The surface this nanobody covers on ThiS, a bacterial thiamine biosynthesis protein, is a largely hydrophobic patch of strands and neighbouring loops.

Target sequence: MPTATIKLYSVLAQHLPPGAEKNTAPLQIDAATTVGGLIGSLNLPPQHCHLVLLNGVFVPPDARGSTPVRDGDALAIWPPVAGG

Starting nanobody: QVQLVESGGGMVQPGGSLRLSCAASGFTLRNYIMSWVRRAPGKGPEWVSTIFPGSDYASYADSVKGRFTISRDNAKNTLYLQMNSLKPEDTALYYCARIEPTEEGLILSHWGQGTQVTVSS

A model of the two together, with the target as the first chain:
């Protein structure tokens, strides 16, 4: 089963699926899964997805809908430093 | 050693423009997440803008969107904030900051002493 690792920090951690430890949970994916698709399916507020790293590489907002997530990938998301 | 030195602040009338500069030393600015943060009198820090490594992508607080532009000059190792259509509520001490992603969130790892912007009629 293809799986990715999702890491959600600060206020975003409340959106982690069942089975999460600390800021991290496994997530089942398929061949059509994108970064933007995961953000949507996890109900993450887009304004809180400030820093998005796929395997340590920044994914800008306009690329998220077209950036695939593959088996073994790690997706980490942080909200902004201060409210804004 | 890491240092950030802000400059370019001053007094300006509402509707005016200023360009802030942040000279970075001790690190290569383009490799780091860099932000402008401001602190108005009697208030806590407010995030203004962020520029991300590996691209020219920038993000802005709603209060400054369309009026402010963050940029960098990699040859000069300098970060900029172009501020247009300034309002009295933009009056603040402006800091340039290097951002570190941690398990506690995004934190300011280094910042300068700030440059004062005062917008008054």

The target's strands contribute Tyr9, His50, Leu51 and Trp78, its loops Phe58, Pro60 and Val81, and a helix Pro61. Numbering runs sequentially along each chain rather than by an antibody scheme. All structures and outcomes here are computed predictions, untested in the laboratory. Each candidate is built from and compared with the working design, the best so far.

## Candidate 1

In the binder's CDR3, Glu104 grazes target Ser10 and Gly105 grazes target Trp78. What do E104D and G105R do together?

Prediction: They are expected to hurt, and the binder can no longer be placed reliably. Arginine may crowd the loop, but neither substitution can be singled out.

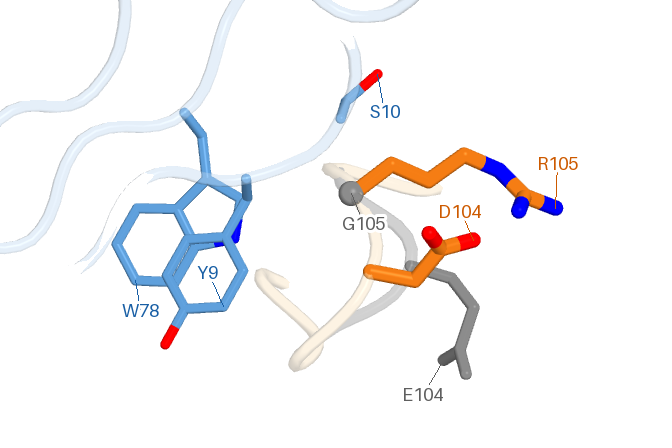
E104D and G105R near target Tyr9, Ser10 and Trp78, with old side chains gray, new ones orange and target residues blue. Only one of the repeated predictions is pictured each time, with dashes for its possible hydrogen bonds; a bond that most other predictions lack is treated as absent in the text.

## Candidate 2

The binder's Tyr57, in CDR2, rests against target Phe58, Pro60 and Pro61. How does Y57L fare?

Prediction: This candidate is less likely to bind, by the model, and has no dependable orientation. Leucine probably cannot match a flat ring against phenylalanine and prolines.

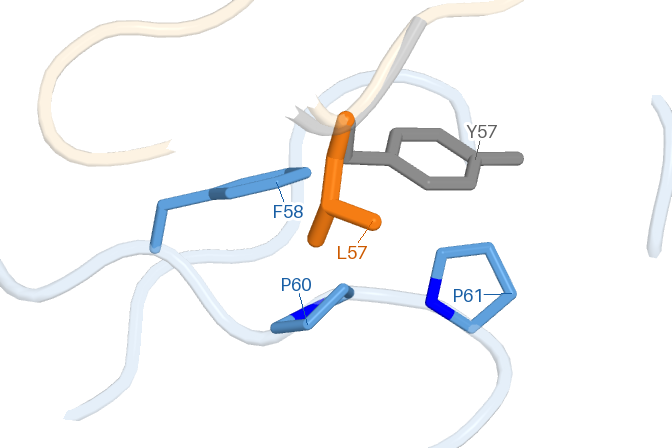
Y57L, overlaid on the working design's pose, with target Phe58, Pro60 and Pro61.

## Candidate 3

CDR3's Pro101 sits against target Leu51 and Trp78. What if P101W accompanies Y57L, which replaces the ring facing target Phe58, Pro60 and Pro61?

Prediction: A weaker binder is expected, again with uncertain placement. Since Y57L is unfavorable alone, tryptophan's own effect is unclear.

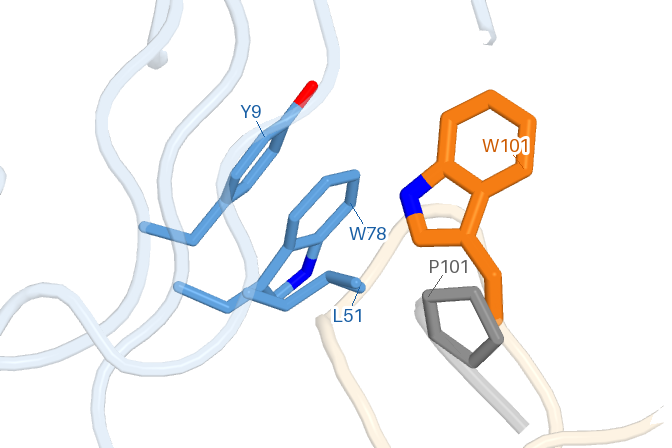
P101W, overlaid on the working design's pose, with target Tyr9, Leu51 and Trp78.

## Candidate 4

Phe52 in CDR2 contacts target His50, Leu51 and Phe58. What follows from F52K?

Prediction: The modelled interaction gets weaker, and no convincing complex emerges. Lysine likely loses the ring's packing while bringing a charge into mostly nonpolar surroundings.

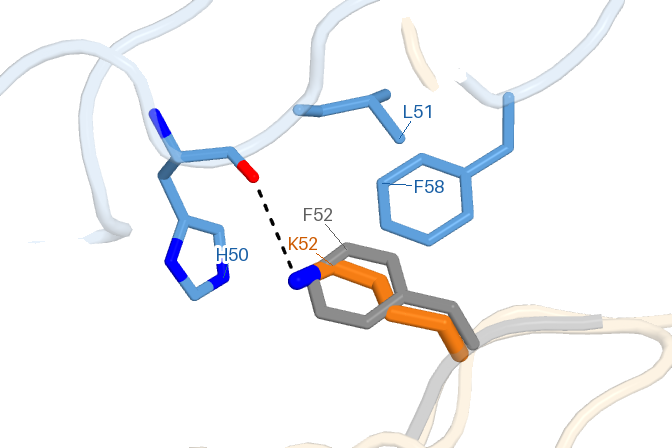
F52K beside target His50, Leu51 and Phe58.

## Candidate 5

What happens when P101S alone replaces the binder proline lying against target Leu51 and Trp78?

Prediction: The substitution is expected to hurt, leaving the binding geometry unresolved. Serine offers less nonpolar surface and may loosen a loop that proline holds in shape.

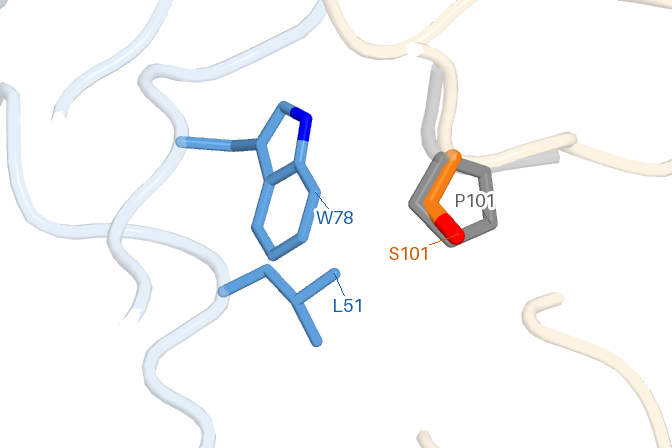
P101S beside target Leu51 and Trp78.

## Candidate 6

Glu103 in CDR3 leans on target Tyr9. Does shortening it with E103D matter?

Prediction: The modelled interaction is about the same. Aspartate keeps the charge and still reaches Tyr9, so the extra length seems dispensable. The starting nanobody remains the working design.

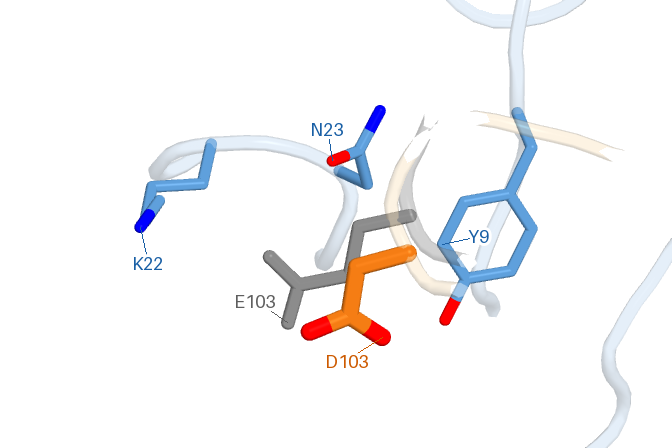
E103D with target Tyr9, Lys22 and Asn23.

## Candidate 7

CDR3's Leu108 touches target Val81. What does L108Y bring?

Prediction: A much stronger binder is expected, and it becomes the working design. Tyr108 also touches Val81, while binder Trp47 loses its packing against target His50 and binder Thr50 its hydrogen bond to that residue. A longer side chain with a polar tip may fit better, though the contacts alone do not explain the gain.

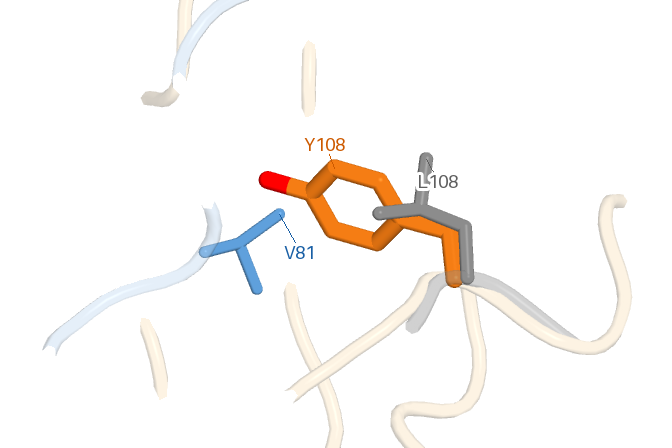
L108Y beside target Val81.

## Candidate 8

Leu106 in CDR3 nestles among target Leu51, Trp78 and Val81. How does the interface respond to L106D?

Prediction: The modelled interaction gets far weaker. Asp106 only brushes target Ala82, and the binder shifts. Its Trp47 and Thr50 regain target His50, but its Ile33, Phe52 and Ile99 lose target Leu51, His50 and Val81, respectively. Burying a carboxylate in this hydrophobic cluster is probably too costly.

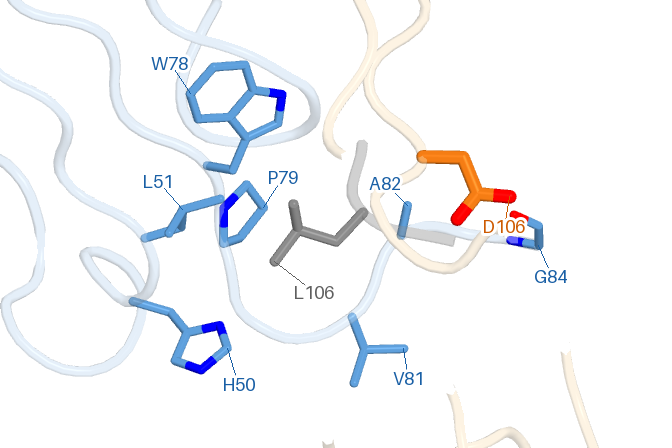
L106D with target residues including Leu51, Trp78, Val81 and Ala82.

## Candidate 9

The binder's Tyr108 now lies against target Val81. What is the effect of Y108I?

Prediction: It is expected to hurt greatly. Ile108 makes no lasting target contact, although binder Trp47 returns to target His50. The shorter, branched side chain apparently reaches Val81 poorly.

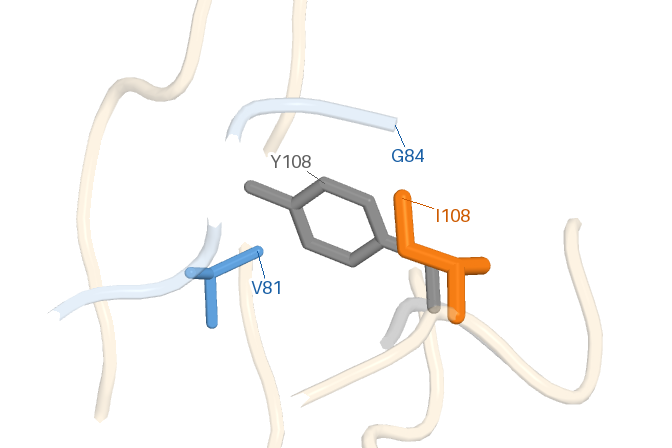
Y108I with target Val81 and Gly84.

## Candidate 10

Arg30 and Asn31, in the binder's CDR1, have no consistent contact with the target. What comes of R30Y with N31S?

Prediction: The pair is expected to help, and both join the working design. Neither new residue holds a target contact, and binder Ile33 eases away from target Leu51. The benefit may be indirect, perhaps through loop shape, and cannot be assigned to either substitution.

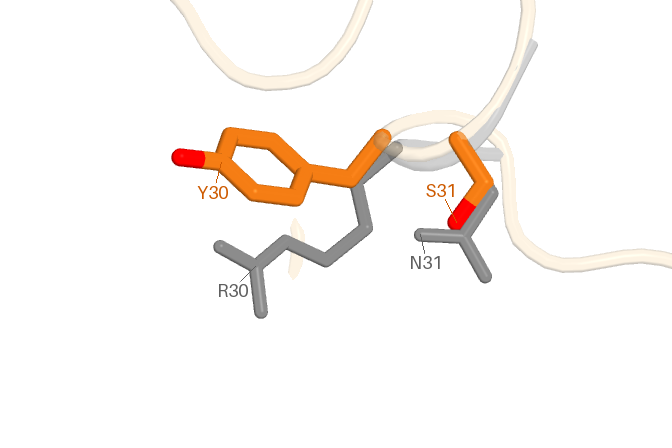
R30Y and N31S, with no target residue near enough to draw.

## Candidate 11

Y108F removes just the hydroxyl from the binder tyrosine touching target Val81. What is the result?

Prediction: The candidate is far less likely to bind, by the model. Phe108 still meets Val81, and binder Ile33 settles back onto target Leu51. The hydroxyl therefore seems important, though no hydrogen bond from it to the target is seen.

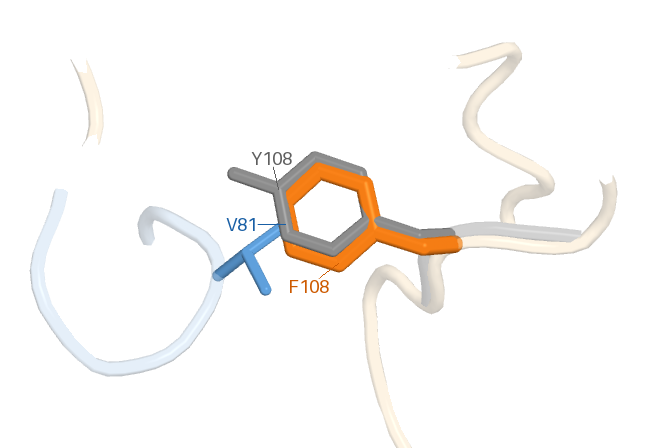
Y108F beside target Val81.

## Candidate 12

The binder's Gly105 skims target Ser10 and Trp78. What happens when G105I gives it a side chain?

Prediction: A much weaker binder is expected. Ile105 still only skims those residues, while binder Glu103 loses target Tyr9 and binder Ile33 regains target Leu51. The loop may need glycine's small size or backbone freedom, which would also fit the candidate containing G105R.

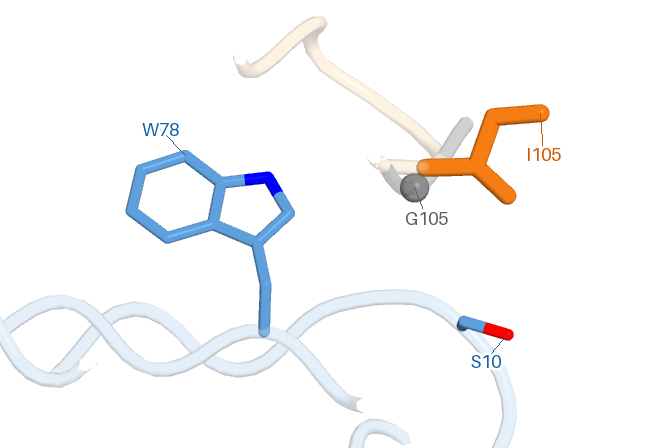
G105I near target Ser10 and Trp78.

## Candidate 13

CDR2's Gly54 has no stable target contact, whereas binder Tyr108 meets target Val81. How do G54S and Y108L fare together?

Prediction: The modelled interaction gets much weaker. Ser54 finds no steady partner on the target, and Leu108 scarcely reaches Val81. In the binder's framework, Trp47 trades target Gly84 for His50, and Pro45 picks up Gly84. Other results at position 108 implicate the lost tyrosine, but G54S may contribute.

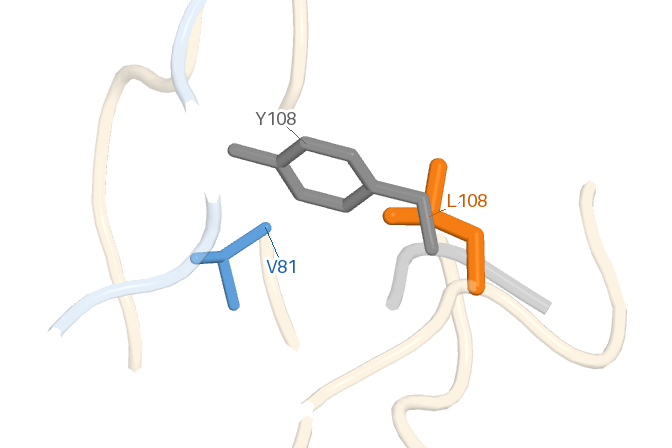
Y108L beside target Val81.

## Candidate 14

Ile33 in CDR1 makes only glancing contact with target Leu51 in the working design. What does I33L change?

Prediction: This candidate is more likely to bind, by the model, and becomes the working design. Leu33 sits firmly against Leu51. Moving the branch one carbon outward plausibly puts nonpolar bulk where the target can meet it.

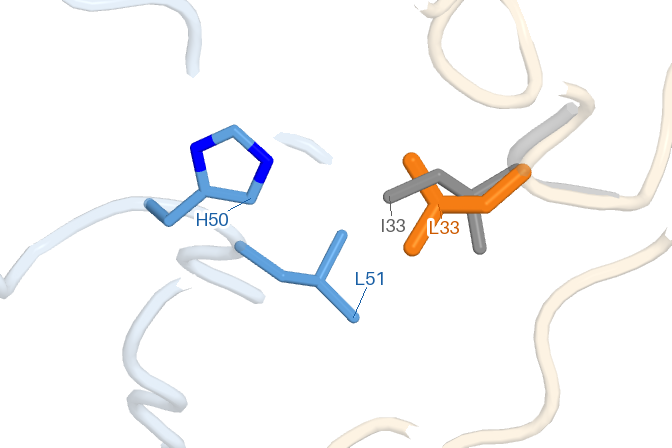
I33L beside target His50 and Leu51.

## Candidate 15

Ile99 and Tyr108, both in CDR3, share target Val81. What about combining I99L and Y108L?

Prediction: The combination is expected to hurt badly. Leu99 keeps Val81, but Leu108 has no persistent target contact, and binder Pro53 loses target Leu51. Tyrosine's removal is again the likelier cause, although I99L is not assessed alone.

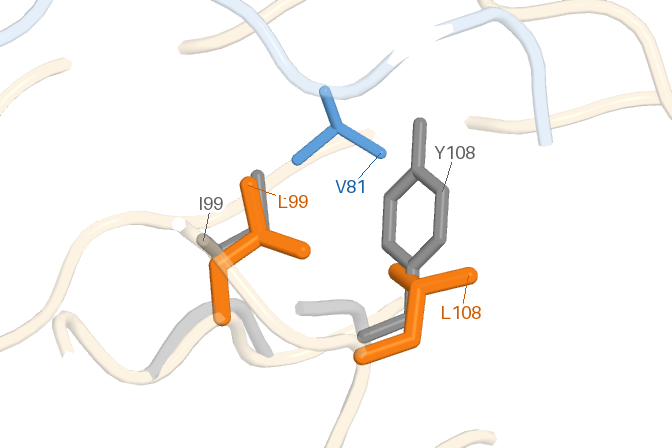
I99L and Y108L around target Val81.

## Candidate 16

CDR3's Glu100 has no regular partner on the target. What does E100D do?

Prediction: Expected binding is essentially unchanged, and the substitution is not kept. Asp100 likewise lacks a partner, while binder Phe52 loses target Leu51. Retaining the charge at a position without steady contacts probably disturbs little.

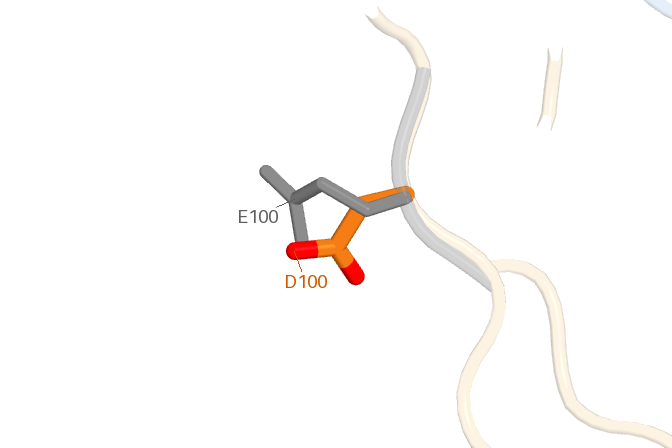
E100D, with no target residue near enough to draw.

## Which design comes out ahead?

The overall best carries R30Y, N31S, I33L and L108Y. It is expected to be a much stronger binder than the start, and its interface is predicted with confidence.

Final nanobody: QVQLVESGGGMVQPGGSLRLSCAASGFTLYSYLMSWVRRAPGKGPEWVSTIFPGSDYASYADSVKGRFTISRDNAKNTLYLQMNSLKPEDTALYYCARIEPTEEGLIYSHWGQGTQVTVSS

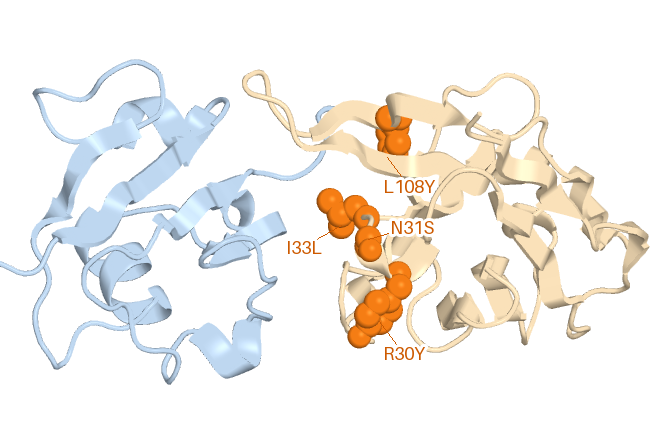
The whole final complex, with the target pale blue, the binder pale orange and side chains that differ from the start as orange spheres.

## What does this target want from a binder?

The predictions favor nonpolar coverage of target Leu51, Trp78 and Val81, supplied by binder Leu33, Pro53, Ile99, Pro101 and Leu106. They favor aromatic rings in CDR2, with Phe52 against target His50, Leu51 and Phe58, and Tyr57 against target Phe58, Pro60 and Pro61. At binder position 108, tyrosine is strongly preferred to leucine, isoleucine and even phenylalanine.

Backbone hydrogen bonds link binder Thr102 to target Trp78 and binder Trp47 to target Gly84. The binder's Tyr30 and Ser31 are favored as a pair despite lacking steady contacts, and either acidic residue serves at its positions 100 and 103.

The predictions argue against lysine at binder position 52, aspartate at 106, leucine at 57, serine at 101 and bulk in place of Gly105.